# Side-chain swaps in an antibody Fv against beta-soluble NSF attachment protein

The target was beta-soluble NSF attachment protein from Percomorphaceae fish, possibly a single domain of it.

Target sequence: MGRFTIAAKHHITIAEIYESELVDIEKVAMSTMDNPLLKYNAKEYFFKASLCHFIVDELNAKLAIEKYEEMFPAFTDSRELKLLKKLLEAHEEQNSEAFTEAVKEFDSVSRLDQWLTTMLLRIKKTIQGDAGDLK

Starting Fv: VH: EVQLQQSGPELVKPGASVKISCKASGYTFTDYEMHWVKQSHGKSLEWVGYTFPFLDRTGYNQKFKSKATLTLDNSSRTAYMELRSLTSEDSAVYYCVRGGHKDEEPMKMYWGQGTTLTVSS VL: DIKMTQSPSSMYASLGERVTITCKASQGISNYLSWFQQKPGKSPKTLIYRASNLGDGVPSRFSGSGSGQDYSLTISSLEYEDMGIYYCLQENNYPRTFGAGTKLELK

Predicted complex (target, then binder):
């Protein structure tokens, strides 16, 4: 069994776990954005849903973000979407340092909850250059 | 492989401070929490707190918040625990432990070799 | 704080015997429980993580089971090198909390 096969197998398994969560998060996001009392919380649910797509791959995340911006225009100006765009750029460049700095900056203003922290770390760990500390 | 190398034993007088180091190797330092554990009388284990290089975040067991200061040096892959205003109750073996974040798999912990602190007049 | 009640505090067992050590949490911990072995003068060694997953290099005679508040470590056939103190740890909540330990001695 090759290294590439083992890594691909683990990535697919993680994505399968989050598929069920994604359905639930999207339902809550849509419900929240339609509630005049709660709609300002919808950006966090769209953020979480975007990360569930991101763990699958970068294209999936980009397509999901476009859809979410159409559904909830306030998402476009959110700190959450600004972070997502920075993370996608860092991930495409395989730049784990830039990824980490973007997350730290966001966390310093608005503390990330445990779910978000775990997901962001798992996405960071998919960056090819992240193994560099072992060298 | 994961290795955690702690600084050597300390014999100190009451009222002093001590700084214990934990140098990590064999993994991506920024991706894992570093935890500190106190073992009293060779049996009783207590969690002191953690540092998380990913976010530069630190958390404490309330019991130890006034006693311990946890810090990191990412460039040297080293975690530190400073214990202040030492009393005989602080005499123990202290471990650093590499842990994972709650929902991460596998959540396998790796333990340092321990640092013995003896506080004696 | 989640209290971890570990039983028994000590026990004697014969080579080849099946040994079970239990740990009860004061509230549900969703399988975020680890088991460790500590031999005299040594640092702890992880045996089981996430309630039932075997650590690297740990013999298959060790197994973990349980859910909710109630967890067990089983050694299917005791060997001489299994002597030591066994601890559980919950990782569901901060502060993380340990059981008081079980000293396992050869009969």
């Amino acid at each position: 069994m090759g290294r590439f096969t083992i890594a691909a197998k683990h990535h697919i398994t993680i994505a399968e776990i989050y598929e069920s969560e994604l359905v639930d998060i999207e339902k809550v996001a849509m419900s929240t954005m339609d509630n005049p009392l709660l709609k300002y919380n919808a950006k966090e649910y769209f953020f979480k849903a975007s990360l569930c797509h991101f763990i699958v791959d970068e294209l999936n995340a980009k397509l999901a973000i476009e859809k979410y911006e159409e559904m909830f225009p306030a998402f476009t100006d959110s700190r959450e979407l600004k972070l997502l765009k920075k993370l996608l750029e860092a991930h495409e460049e395989q730049n784990s340092e830039a990824f980490t700095e973007a997350v730290k900056e966001f966390d310093s203003v608005s503390r990330l909850d445990q779910w978000l922290t775990t997901m962001l770390l798992r996405i960071k760990k998919t960056i090819q250059g992240d193994a560099g500390d072992l060298k | 492989e994961v290795q955690l190398q702690q600084s050597g034993p300390e014999l100190v007088k009451p009222g002093a401070s001590v700084k214990i180091s934990c140098k990590a190797s064999g993994y991506t330092f920024t991706d894992y929490e570093m935890h500190w554990v106190k073992q009293s009388h060779g049996k009783s284990l207590e969690w002191v707190g953690y540092t998380f290089p990913f976010l530069d975040r630190t958390g404490y067991n309330q019991k130890f918040k006034s006693k311990a200061t946890l810090t990191l040096d990412n460039s040297s892959r080293t975690a530190y625990m400073e214990l202040r205003s030492l009393t005989s109750e602080d005499s123990a073996v202290y471990y650093c432990v590499r842990g994972g974040h709650k929902d991460e798999e596998p959540m396998k912990m790796y333990w340092g070799q321990g640092t013995t602190l003896t506080v004696s007049s | 704080d989640i209290k971890m009640t570990q039983s028994p505090s000590s026990m004697y067992a014969s080579l080849g015997e099946r040994v079970t050590i239990t740990c009860k949490a004061s509230q549900g911990i969703s399988n975020y429980l680890s088991w460790f072995q500590q031999k005299p003068g040594k640092s702890p060694k992880t045996l089981i993580y996430r309630a039932s997953n075997l650590g690297d290099g740990v013999p298959s005679r060790f197994s973990g089971s349980g859910s909710g508040q109630d967890y067990s470590l089983t050694i299917s056939s005791l060997e001489y090198e299994d002597m030591g103190i066994y601890y559980c740890l919950q990782e569901n909540n901060y502060p993380r909390t340990f059981g008081a330990g079980t000293k396992l001695e050869l009969k």

The site was a largely helical surface mixing nonpolar and charged side chains. Antibody residues carry the prefix H: (heavy chain) or L: (light chain), numbered sequentially along each chain, and unprefixed residues belong to the target. All structures and binding effects were computed, not measured. Each candidate was built on the current lead, initially the starting Fv, and compared with it.

## F to A at position H:54

H:F54, in CDR-H2, lay against T100, V103, L120, L121 and K124. When alanine replaced it, predicted binding declined sharply, and the swap was dropped. No reliable pose emerged, probably because a methyl group could not cover the nonpolar patch beneath the ring.

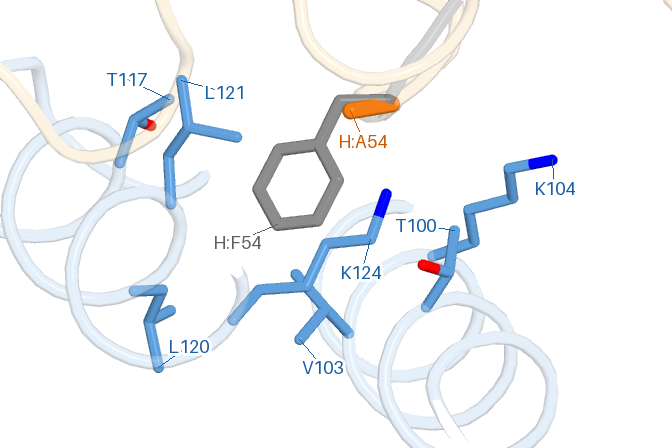
F to A at H:54, overlaid on the earlier pose near V103, L120 and L121, with the old side chain gray, the new one orange and target residues blue. In every panel, a dashed line is a polar contact in that particular model; a bond that most other predictions lack is treated as absent in the text.

## F to V at position H:52, L to V at H:55 and K to N at H:102

H:F52 contacted T117 and L121, H:L55 contacted D107 and T117, and H:K102 rested on Q114. The swaps left the modelled hold on the target much looser and were discarded. The complex could not be placed confidently. Three shorter side chains may have thinned the packing, though none was tested alone.

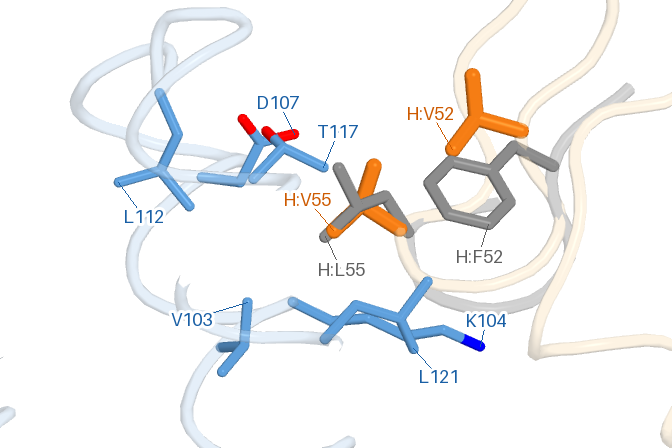
F to V at H:52 and L to V at H:55, with D107, T117 and L121.

## F to Y at position H:54 and L to E at H:55

The original pair covered the nonpolar patch and neighboring D107 and T117. Placed in the current lead, the swaps shifted predicted binding very unfavorably and were rejected. The pose became uncertain. A hydroxyl among nonpolar groups, a carboxylate near acidic D107, or both could have been responsible.

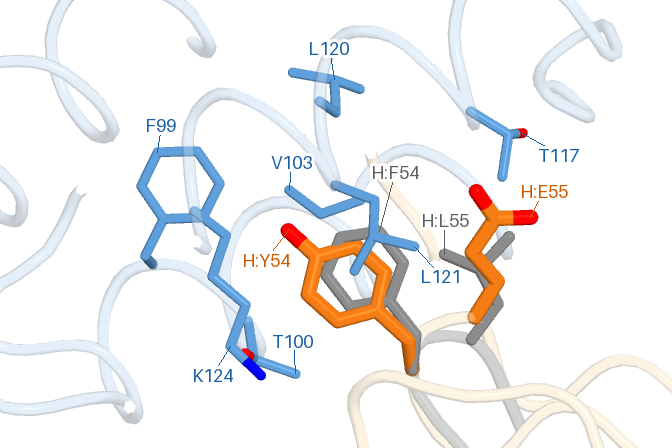
F to Y at H:54 and L to E at H:55, overlaid on the earlier pose near V103, T117 and L121.

## E to I at position H:105

H:E105, in CDR-H3, only grazed R122. According to the model, isoleucine likely had little effect on binding, so the lead stood. It merely brushed the target's histidine H10, suggesting a peripheral position.

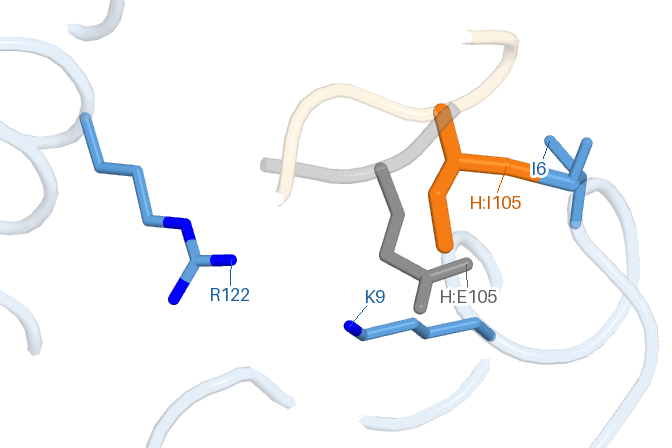
E to I at H:105, with I6, K9 and R122.

## F to G at position H:29, F to L at H:54 and R to A at H:57

H:F29 skimmed D133, and H:F54 covered the patch. H:R57 formed a salt bridge with D107, lay against like-charged R111 and hydrogen-bonded to the L112 backbone. With these swaps, computed binding fell steeply, and the lead was retained. No dependable pose remained. Losing the ring and the arginine's polar bonds together plausibly stripped away key anchors.

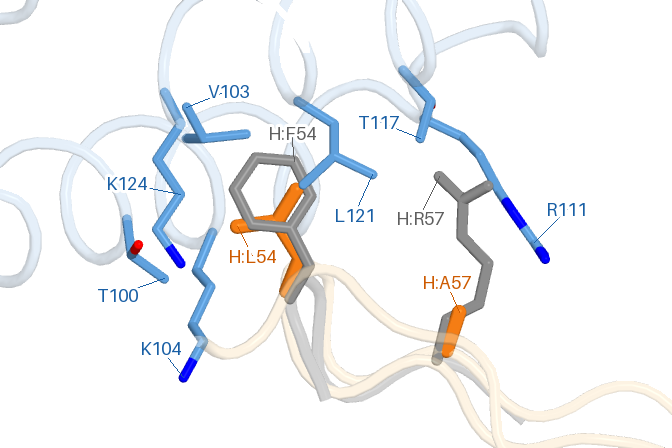
F to L at H:54 and R to A at H:57, overlaid on the earlier pose near V103, R111 and L121.

## H to P at position H:101 and D to T at H:103

H:H101 touched Q114, T117 and T118, hydrogen-bonding to the last, while the H:D103 backbone bonded to R122. The swaps left the predicted hold tighter, and this candidate became the current lead. H:P101 only brushed Q114 and T118, and H:T103 settled against T118. Since both hydrogen bonds disappeared, the contacts did not explain the gain, though proline may have stiffened CDR-H3.

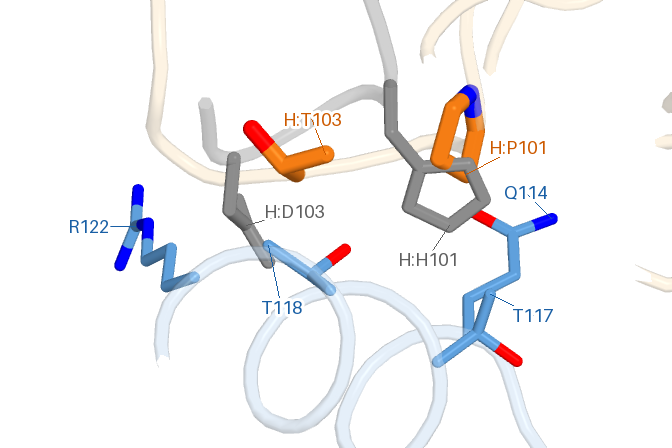
H to P at H:101 and D to T at H:103, with Q114, T118 and R122.

## D to Y at position H:56

H:D56 lay against K104 and formed a salt bridge with it. Tyrosine shifted computed binding strongly for the worse and was not kept. No trustworthy pose was found. The bulky ring may have fitted poorly in this part of CDR-H2.

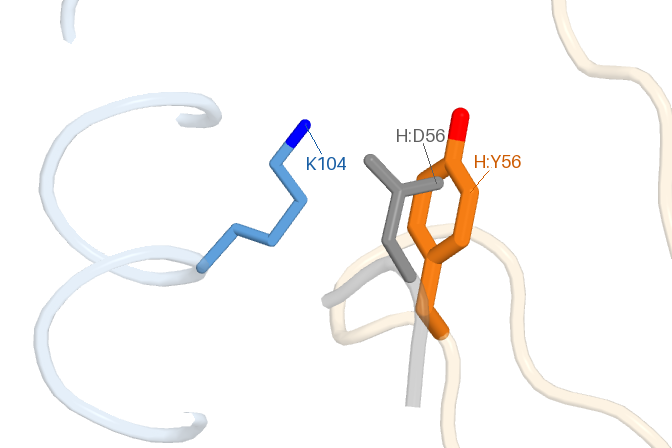
D to Y at H:56, with K104.

## G to E at position H:26

H:G26, in CDR-H1, made glancing contact with L134. The model indicated that glutamate likely left binding about the same, and the lead was unchanged. The pose moved, but H:E26 found no lasting partner, consistent with a position outside the core.

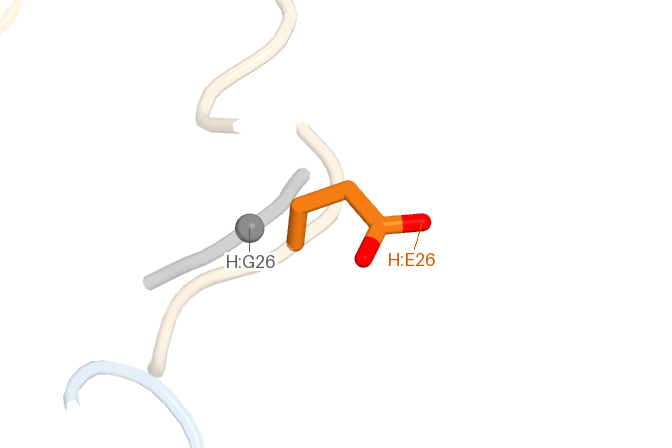
G to E at H:26, with the old binder overlaid on the new pose and no target residue close enough to draw.

## D to S at position H:31 and D to E at H:56

H:D31 rested on L121 and K125, and H:D56 paired with K104. When both swaps were introduced, predicted binding dropped markedly, so neither advanced. The pose was unreliable. Serine removed an acid near target lysines, and glutamate kept its charge but added length; either might have mattered.

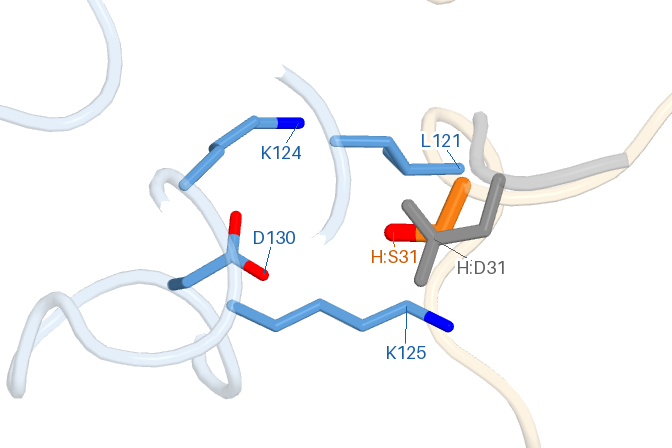
D to S at H:31, with L121, K124, K125 and D130.

## D to G at position H:56, T to D at H:103 and K to E at H:108

H:D56 paired with K104, H:T103 lay on T118, and H:K108 had no stable target contact. The swaps tightened the modelled hold, giving a new lead. H:G56 only grazed K104, the restored H:D103 regained its backbone bond to R122, and H:E108 stayed clear of the target. H:F54 also reached F99, and H:R77 formed a salt bridge with D133.

The K104 salt bridge thus appeared dispensable. Glycine may have let CDR-H2 settle, or the added acids may have suited a site rich in basic residues, but no swap was isolated.

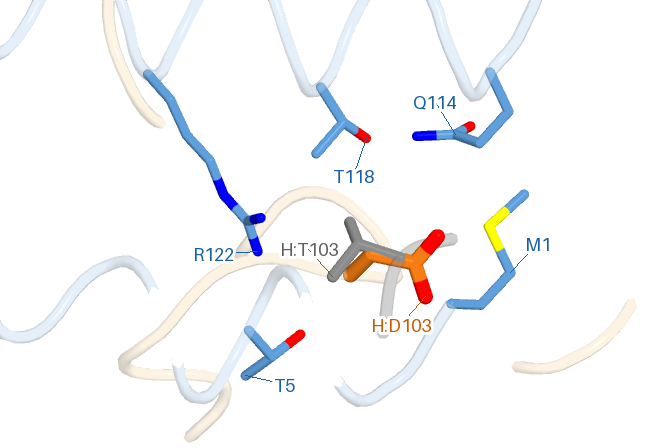
T to D at H:103, with Q114, T118 and R122.

## P to T at position H:53 and L to I at H:55

H:P53 skimmed T100 and K104, while H:L55 contacted D107 and T117. These swaps shifted predicted binding unfavorably and were set aside. H:T53 made no lasting contact, and H:I55 lay against K104 instead. H:F52 gained packing on L121, but H:D31 and H:E104 lost theirs. Removing proline or adding beta-branching may have reshaped the loop.

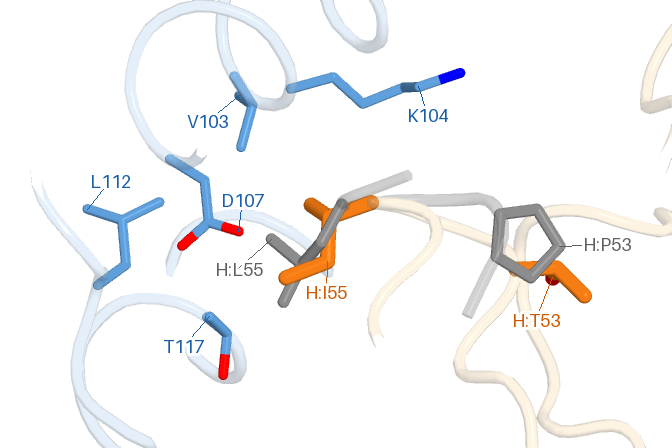
P to T at H:53 and L to I at H:55, with K104, D107 and T117.

## M to N at position H:107

H:M107, in CDR-H3, had no persistent contact with the target. By the model's account, asparagine likely enhanced binding, and the candidate became the current lead. H:N107 made no steady contact either, but the H:K102 backbone gained a hydrogen bond to Q114 while H:E104 left L121. The effect was probably indirect, through loop shape.

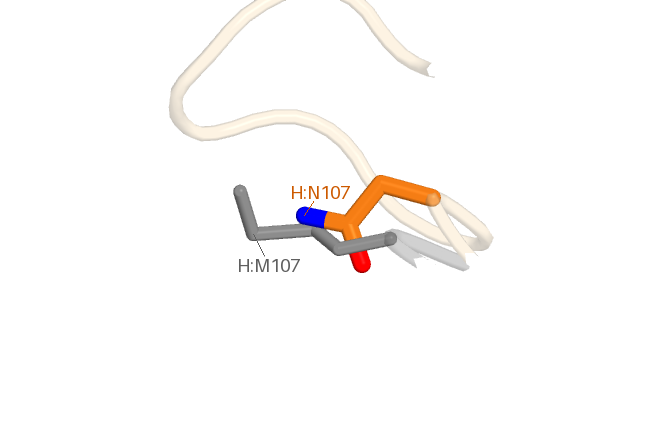
M to N at H:107, with no target residue close enough to draw.

## D to Y at position H:31 and F to I at H:54

H:D31 contacted L121 and K125 and formed a salt bridge with K124, despite nearby acidic D130. H:F54 covered F99, V103, L120, L121 and K124. With both replaced, computed binding declined severely, and the lead stood. No credible pose resulted, perhaps because K124 lost both its charge partner and the adjacent ring.

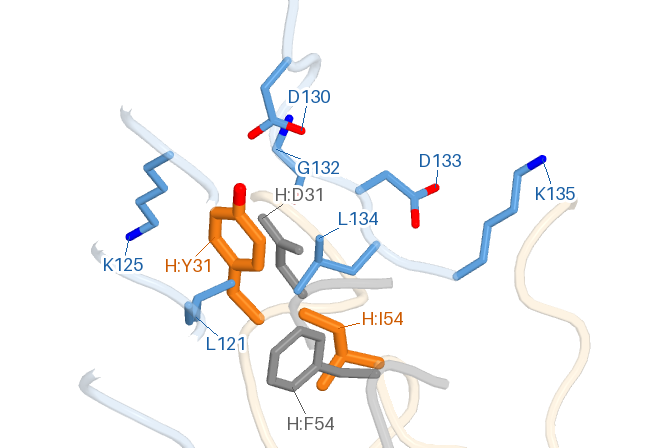
D to Y at H:31 and F to I at H:54, with L121, K125 and D130.

## T to I at position H:28, F to L at H:54 and D to N at H:103

H:T28 brushed K124, D130 and L134, H:F54 filled the patch, and the H:D103 backbone bonded to R122. The swaps left the predicted hold far looser and were abandoned. The pose was again uncertain. Loss of the ring was the likeliest cause, given the alanine result, although the other swaps could have contributed.

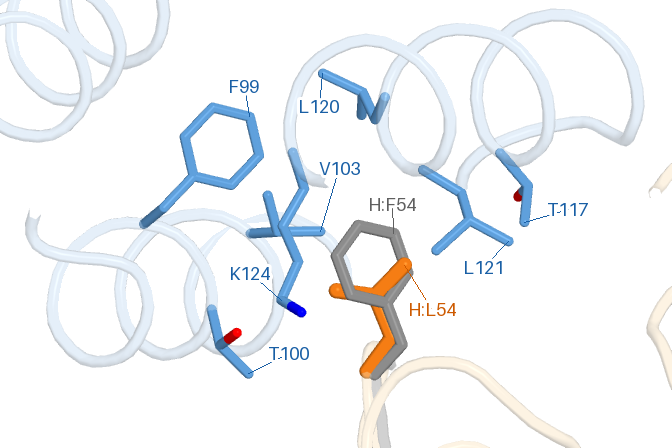
F to L at H:54, with F99, V103, L120 and L121.

## T to W at position H:28, R to Y at H:57 and E to V at H:105

H:T28 grazed K124, D130 and L134, H:R57 engaged D107, R111 and L112, and H:E105 grazed K125. The swaps shifted modelled binding heavily for the worse and were not adopted. No pose could be assigned with confidence. Position H:105 had tolerated isoleucine, so the lost arginine or the bulky tryptophan seemed more likely responsible.

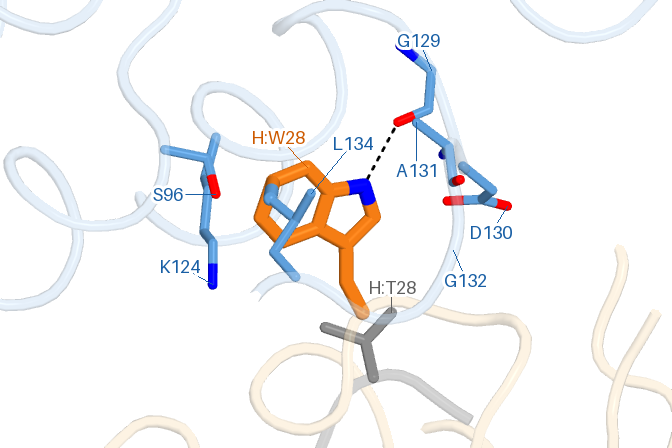
T to W at H:28, with K124, D130 and L134.

## The final design

The best design overall carried D to G at H:56, H to P at H:101, M to N at H:107 and K to E at H:108. It was predicted to bind far better than the starting Fv, with moderate confidence in its interface.

Final Fv: VH: EVQLQQSGPELVKPGASVKISCKASGYTFTDYEMHWVKQSHGKSLEWVGYTFPFLGRTGYNQKFKSKATLTLDNSSRTAYMELRSLTSEDSAVYYCVRGGPKDEEPNEMYWGQGTTLTVSS VL: DIKMTQSPSSMYASLGERVTITCKASQGISNYLSWFQQKPGKSPKTLIYRASNLGDGVPSRFSGSGSGQDYSLTISSLEYEDMGIYYCLQENNYPRTFGAGTKLELK

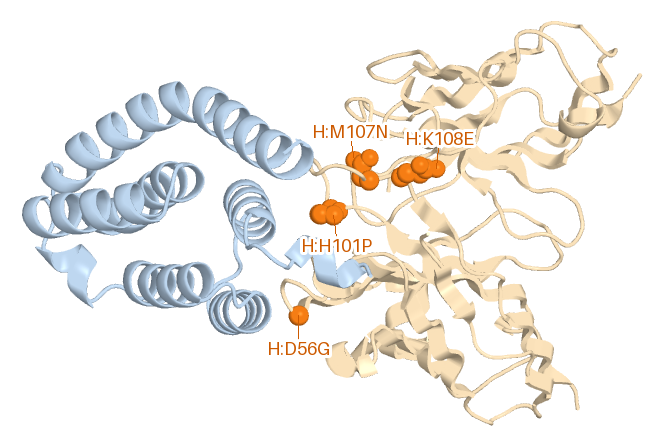
The final complex, with the target pale blue, the binder pale orange and side chains that differ from the start as orange spheres.

## What the predictions favored

The predictions favored phenylalanine at H:54 over F99, V103, L120 and L121, flanked by leucine at H:55 against D107 and T117. Around this core they retained complementary polar groups: H:R57 for D107 and the L112 backbone, H:T30 and H:D31 for K124, and H:E104 for R122 and K125. The backbones of H:K102 and H:D103 bonded to Q114 and R122. Proline at H:101, glycine at H:56 and glutamate at H:108 were favored within combinations, and asparagine at H:107 on its own.

The clearest things to avoid were shrinking H:F54 and placing a bulky ring at H:56. Every candidate that replaced H:D31, H:L55 or H:R57 also had weaker predicted binding, though always alongside other swaps. Positions H:26 and H:105 each tolerated a swap without predicted benefit.